# Designing a minibinder against YafQ

The starting design is a helical minibinder of 82 residues, set against a lysine-rich face of the mRNA interferase YafQ from Bacilli.

Starting binder: MDFKKLFEAASEYFDDEEEYEEGKEIIESMSDEEIKEEMKKFLKEEFGEEDIDVDNLDENPFESLVLMSVLIDYLIEKKRNQ

Target: MLEMKQTTKFKKDLKRLKKRNANLEKLKTVIQMIVEEVPLLEEEYRAHILEPTKDYLDCWECHISGRNSDWLLIYKFYPSQKLVSFIRTGTHSDVF

Folding the sequences together gives this model.
Amino acid sequence: MLEMKQTTKFKKDLKRLKKRNANLEKLKTVIQMIVEEVPLLEEEYRAHILEPTKDYLDCWECHISGRNSDWLLIYKFYPSQKLVSFIRTGTHSDVF
Amino acid sequence: MDFKKLFEAASEYFDDEEEYEEGKEIIESMSDEEIKEEMKKFLKEEFGEEDIDVDNLDENPFESLVLMSVLIDYLIEKKRNQ
């Protein structure tokens, strides 16, 4: 089981999503799977290494509400610390 | 429910420091009961939720911190529009 951290931007993303009345239980479920090191089903979540940018280096991306969802979760592993950091969440236009 | 502690725990959920400080002034001017009543009113008006047990929000910190930040945002906007 990984230790979890959330960035300040991720916390602001959660506020924005709640104001939009997003179902945060779906997000919580995916976060719990990542923290517990349960493999995300590829067909449902499409988890993959995100192409590096100046804002996102060595990050993963997955989809929260199903394969065709525009709701993204961006996270980064720190294996030596057994840690996962949740970086951003929201639509493509929110996080990019 | 200690809503003032909940507000302080929600500090990183605000958009910027100005919003946090403005929200702090509002919260410090209110009793816990006044905050509770505003929370109930807000949930009903904005989300149509009438049966939320606001005294047990601490049981779900993923939502309680986010909800506090959204409530404060609403109260700030309400005050600015007076």

Binder helix 4 supplies much of the interface. Its F62 rests on target L14, L27, K28 and I31, while V66, S69 and V70 lie along the target helix bearing K15, K18 and K19. Binder E12, D15, E19, E63 and D73 form salt bridges with target lysines.

All structures and outcomes here come from computational prediction and assessment of the interface, not from measurement. Each candidate changes the baseline, meaning the best binder so far.

## 1. F47V

What does a smaller side chain do in helix 3?

Result: F47V ranks better and becomes the baseline. Phenylalanine rests against target N21, whereas valine only grazes K18 and N21. These contacts do not explain the gain.

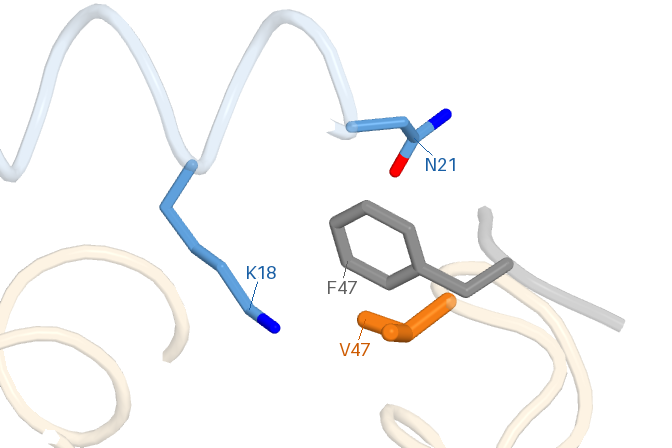
F47V near target K18 and N21, with the old side chain gray, the new one orange and target residues blue. The close-ups each come from a single predicted structure, whose polar contacts are dashed; a bond that most other predictions lack is treated as absent in the text.

## 2. Y13R

Can arginine replace this helix 1 tyrosine?

Result: Y13R is predicted to be strongly deleterious. Tyrosine lies against target K11 and has a backbone hydrogen bond with K15. The variant cannot be placed reliably, perhaps because it loses the ring's packing and adds positive charge near lysines.

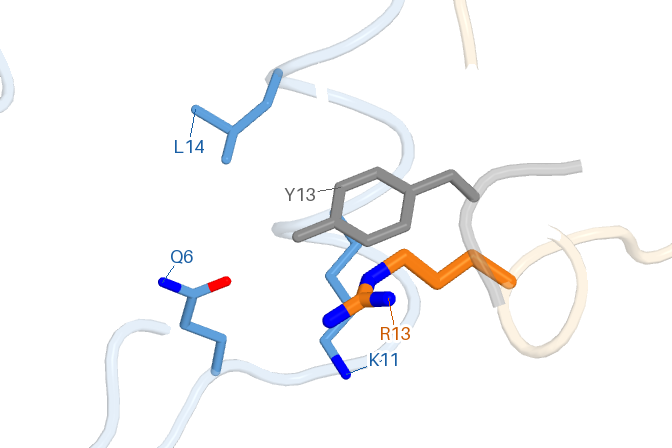
Y13R overlaid on the baseline pose, with target Q6, K11 and L14.

## 3. F62W

How does a larger aromatic ring fare in helix 4?

Result: F62W is predicted to strengthen binding and is kept. Tryptophan retains target L14 and K28 but loses L27 and I31. Binder E49 and E63 gain salt bridges to target K18 and K28, respectively, so the benefit may be partly indirect.

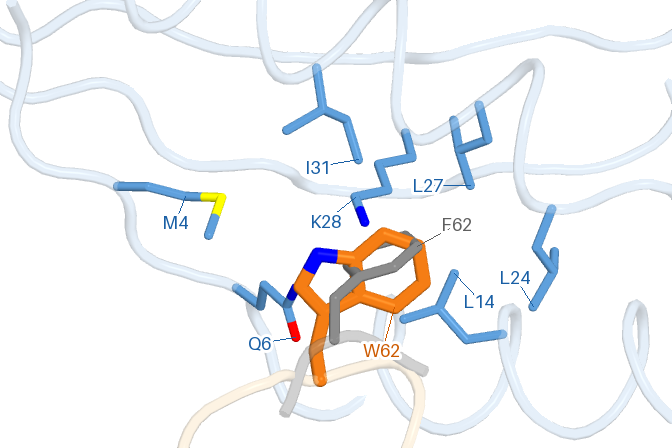
F62W among target M4, Q6, L14, L24, L27, K28 and I31.

## 4. E19F

What if a helix 2 glutamate becomes aromatic?

Result: E19F ranks far lower. Glutamate forms a salt bridge with target K15, which phenylalanine cannot do. That loss may explain why no dependable binding arrangement emerges.

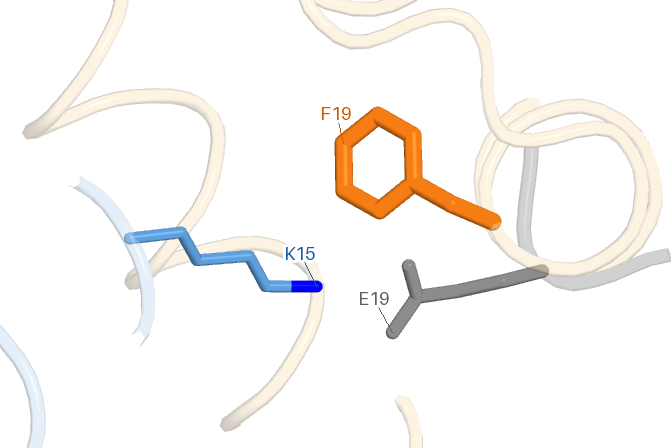
E19F overlaid on the baseline pose, with target K15.

## 5. P61S/E63I

What follows from a serine in the loop and an isoleucine in helix 4?

Result: P61S/E63I is predicted to be beneficial, and both changes carry forward. Position 63 trades its salt bridge with target K28 for packing across L24, E25 and K28, while binder W62 reaches target L27 and I31. Position 61 has no consistent contact before or after. Broader nonpolar packing plausibly helps, though neither change is isolated.

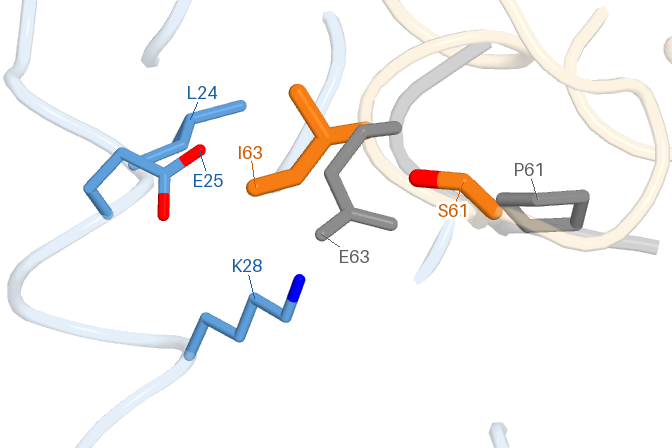
P61S/E63I with target L24, E25 and K28.

## 6. Y13E

Does an acid suit position 13?

Result: Y13E ranks much worse, and its placement is uncertain. The baseline tyrosine hydrogen-bonds to target Q6 and leans on K11. A complementary charge apparently cannot replace the ring and its hydroxyl.

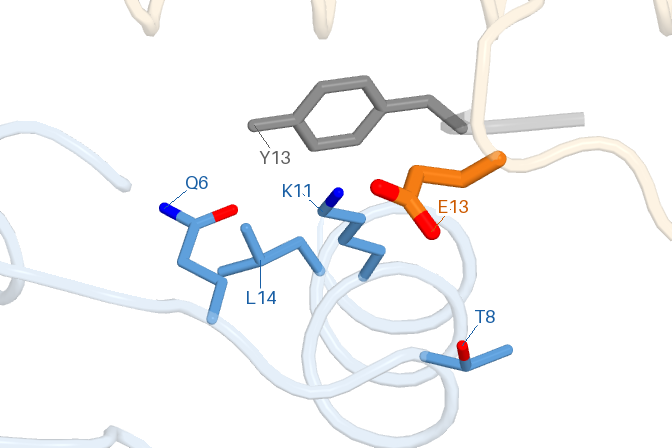
Y13E overlaid on the baseline pose, with target Q6, T8, K11 and L14.

## 7. E12K

What does reversing a charge in helix 1 do?

Result: E12K is predicted to weaken binding greatly, leaving no reliable complex. Glutamate lies against target K11 and forms a salt bridge with it. Lysine probably turns that attraction into repulsion.

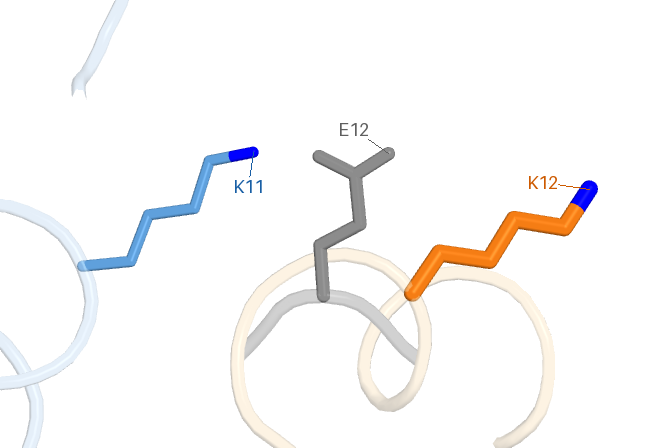
E12K overlaid on the baseline pose, with target K11.

## 8. I63E/V70L

How does helix 4 respond to a restored glutamate and a new leucine?

Result: I63E/V70L ranks far worse. E63 regains its salt bridge to target K28 but gives up L24 and E25, and binder V66 also loses target L24. L70 adds target K15 to its contacts with K18 and K19. Lost packing around L24 or extra bulk at position 70 could be responsible.

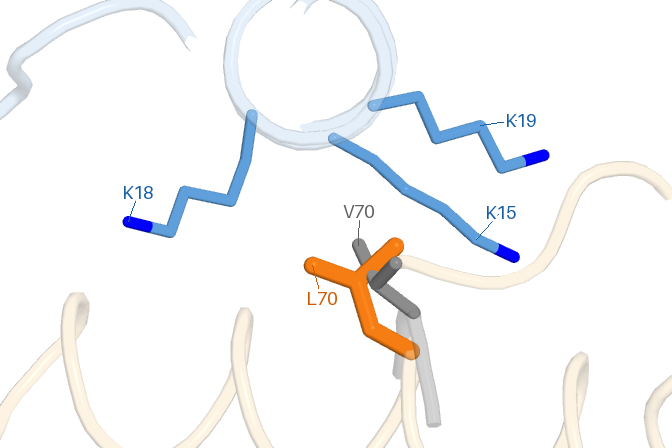
V70L with target K15, K18 and K19.

## 9. Y13T

Can a smaller hydroxyl-bearing residue stand in for tyrosine?

Result: Y13T is predicted to be highly deleterious, with no trustworthy fit. Threonine is probably too short to reproduce tyrosine's hydrogen bond to target Q6 and its packing along K11.

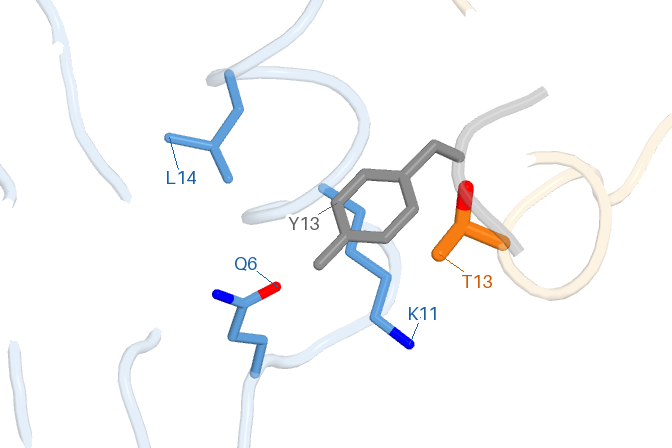
Y13T overlaid on the baseline pose, with target Q6, K11 and L14.

## 10. D15A

What happens when this loop aspartate is trimmed to alanine?

Result: D15A ranks much lower. Aspartate forms a salt bridge and packs with target K15, alongside a backbone hydrogen bond to K12. The variant's position is unresolved, plausibly because the charge pairing is gone.

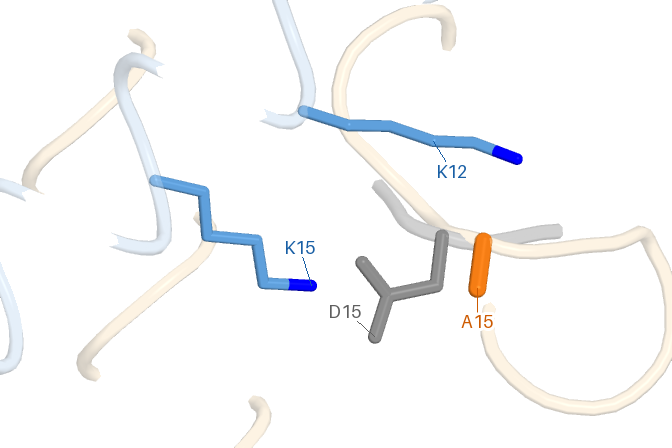
D15A with target K12 and K15.

## 11. V70W/D73R

What do added bulk and a charge reversal do together in helix 4?

Result: V70W/D73R is predicted to weaken binding sharply, and the binder cannot be confidently positioned. V70 sits against target K18 and K19, and D73 forms salt bridges with K15 and K19. Crowding and repulsion are both plausible, but the pair does not separate them.

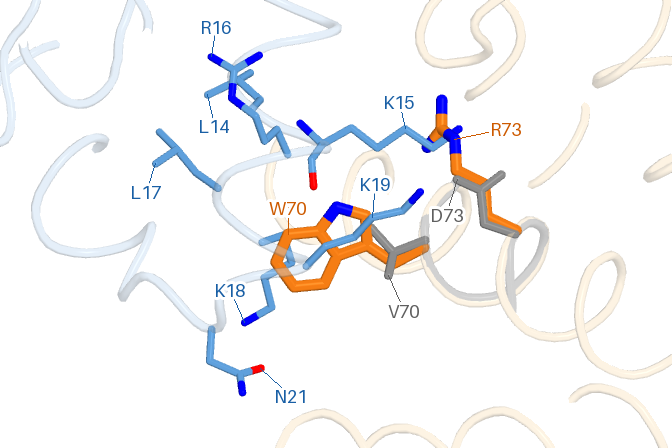
V70W/D73R overlaid on the baseline pose, with target L14, K15, R16, L17, K18, K19 and N21.

## 12. D15H

Can histidine serve at loop position 15?

Result: D15H ranks far below the baseline, without a convincing complex. Histidine is polar but lacks aspartate's negative charge. Together with D15A, this suggests that the salt bridge to target K15 matters.

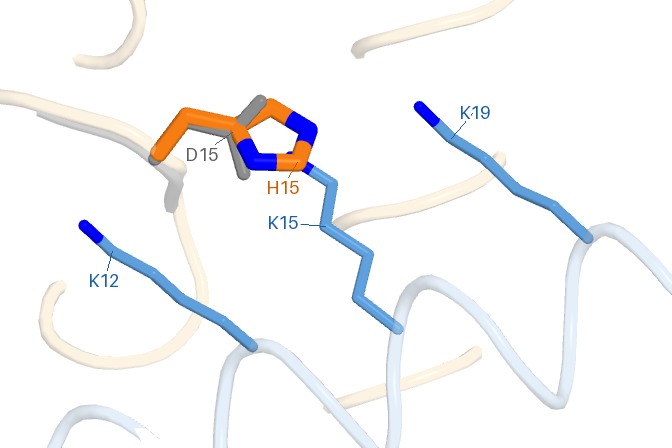
D15H overlaid on the baseline pose, with target K12, K15 and K19.

## 13. F14L/V47F

What if a loop phenylalanine becomes leucine while helix 3 recovers its ring?

Result: F14L/V47F ranks higher and becomes the baseline. Position 14 only brushes target K15 with either residue, while F47 packs against target K18 and N21, which valine merely skims. Since F47V also ranks better in its earlier setting, the gain may reflect F14L or the altered surroundings, and cannot be assigned to the ring alone.

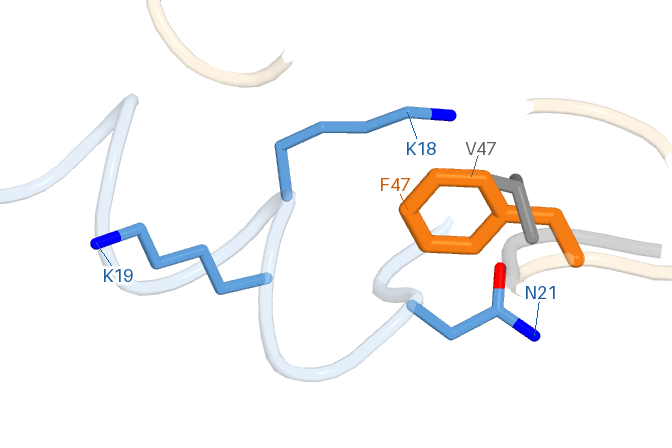
V47F with target K18, K19 and N21.

## 14. V70W

How does tryptophan at position 70 fare alone?

Result: V70W is predicted to be strongly deleterious, and no credible placement is found. The large ring probably cannot fit where valine meets target K18 and K19. This change could suffice to explain candidate 11, leaving the effect of D73R unknown.

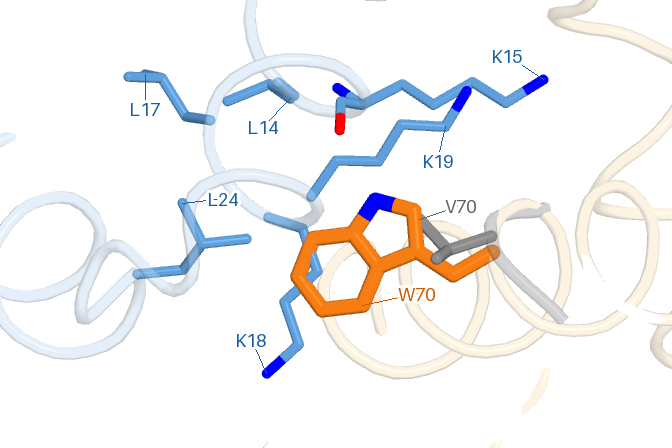
V70W overlaid on the baseline pose, with target L14, K15, L17, K18, K19 and L24.

## 15. S69D

What does another acid in helix 4 do?

Result: S69D ranks far worse, with its binding geometry undetermined. Serine sits against target K15, so charge alone would favor aspartate. The site may be too tight, or aspartate may destabilize the helix, but the contacts do not settle it.

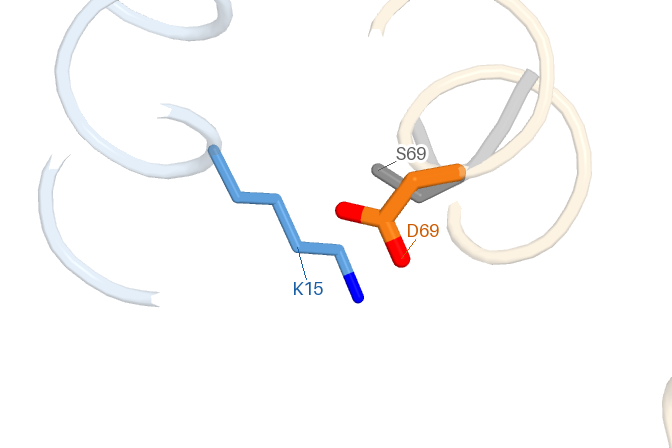
S69D overlaid on the baseline pose, with target K15.

## 16. D73E

Does the length of this helix 4 acid matter?

Result: D73E is predicted to be neutral, so D73 stays. Glutamate preserves the salt bridges to target K15 and K19, while its packing shifts from K19 to K15. Elsewhere, new contacts with target K15 may offset losses such as binder E49's salt bridge to target K18.

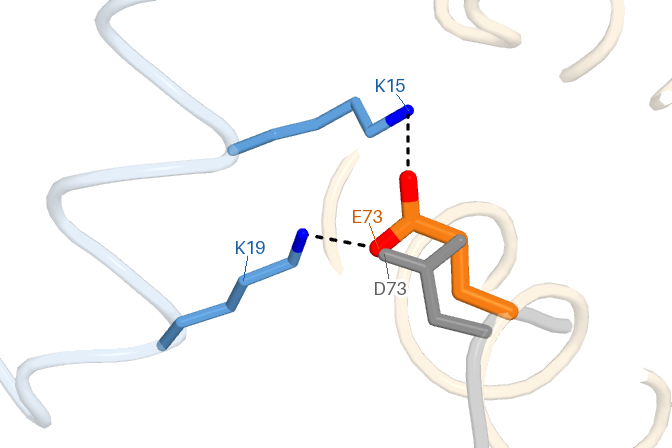
D73E with target K15 and K19.

## 17. I63M

How does flexible methionine compare with branched isoleucine in helix 4?

Result: I63M ranks about the same and is not adopted. Both residues cover target L24, E25 and K28, which may explain the tie, although binder W62 and V66 lose contact with target L24.

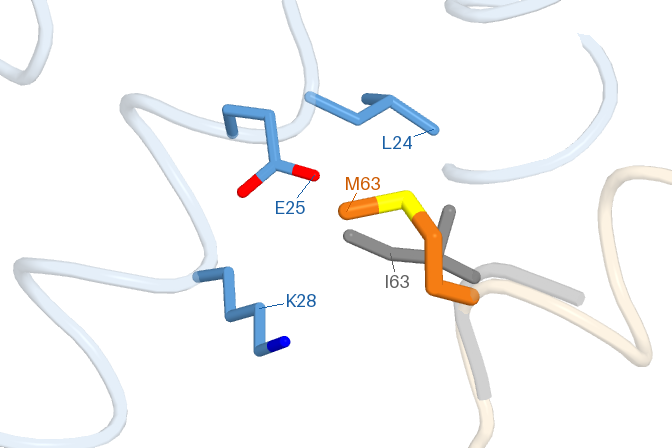
I63M with target L24, E25 and K28.

## 18. E12K

How does the helix 1 charge reversal fare on the present baseline?

Result: E12K again ranks far lower and cannot be placed with confidence. Glutamate still pairs with target K11 in this baseline, so the same repulsion probably applies.

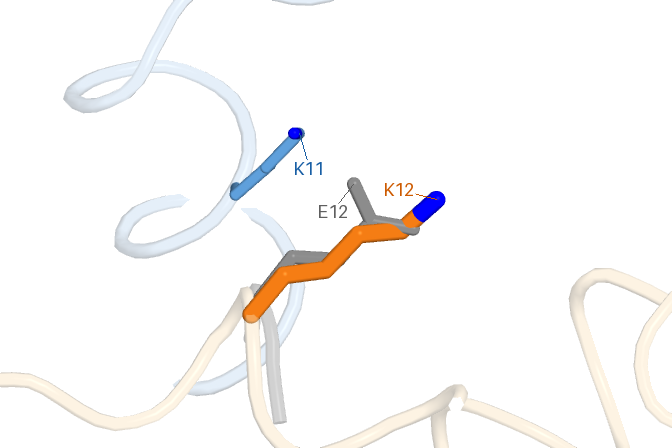
E12K overlaid on the baseline pose, with target K11.

## 19. Y13D

What about a shorter acid at position 13?

Result: Y13D is predicted to weaken binding severely, leaving the fit uncertain. Like arginine, glutamate and threonine, aspartate lacks the ring that lies on target K11 and holds a hydroxyl toward Q6. This suggests that shape matters more than charge here.

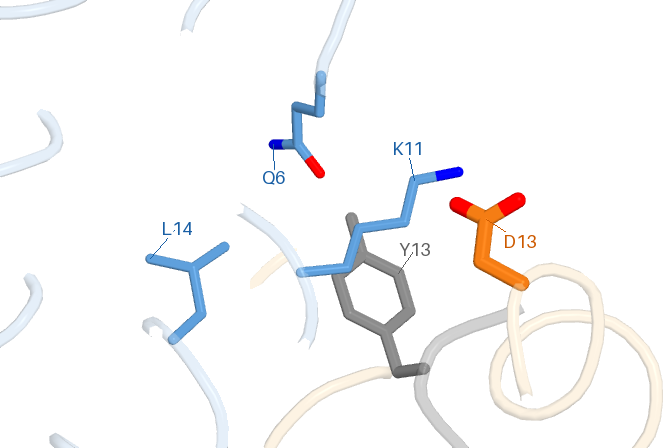
Y13D overlaid on the baseline pose, with target Q6, K11 and L14.

## The final design and what YafQ wants

The best design is candidate 13, which ranks far better than the start and has a confidently predicted interface. It carries F14L/P61S/F62W/E63I, with position 47 back at phenylalanine.

Final binder: MDFKKLFEAASEYLDDEEEYEEGKEIIESMSDEEIKEEMKKFLKEEFGEEDIDVDNLDENSWISLVLMSVLIDYLIEKKRNQ

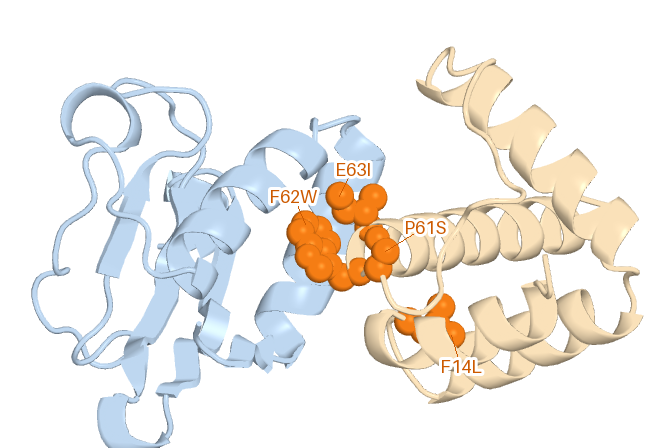
The final complex, with the target pale blue, the binder pale orange and side chains that differ from the start as orange spheres.

The predictions favor a nonpolar face on binder helix 4. Tryptophan at 62 covers target L14, L24, L27, K28 and I31, supported by V66 and by isoleucine or methionine at 63. From helix 3, F47 rests on target K18 and N21, though its own contribution is unclear.

Around this face, they favor acids matched to target lysines: binder E12 with K11, D15 and E19 with K15, E49 with K18, and either acid at 73 with K15 and K19. Position 13 favors tyrosine, which both packs and hydrogen-bonds.

The predictions disfavor replacing that tyrosine, removing the acids at 12, 15 or 19, or putting tryptophan in place of compact V70. Even on this positive surface, negative charge needs a suitable site, and at position 69 they favor serine over aspartate.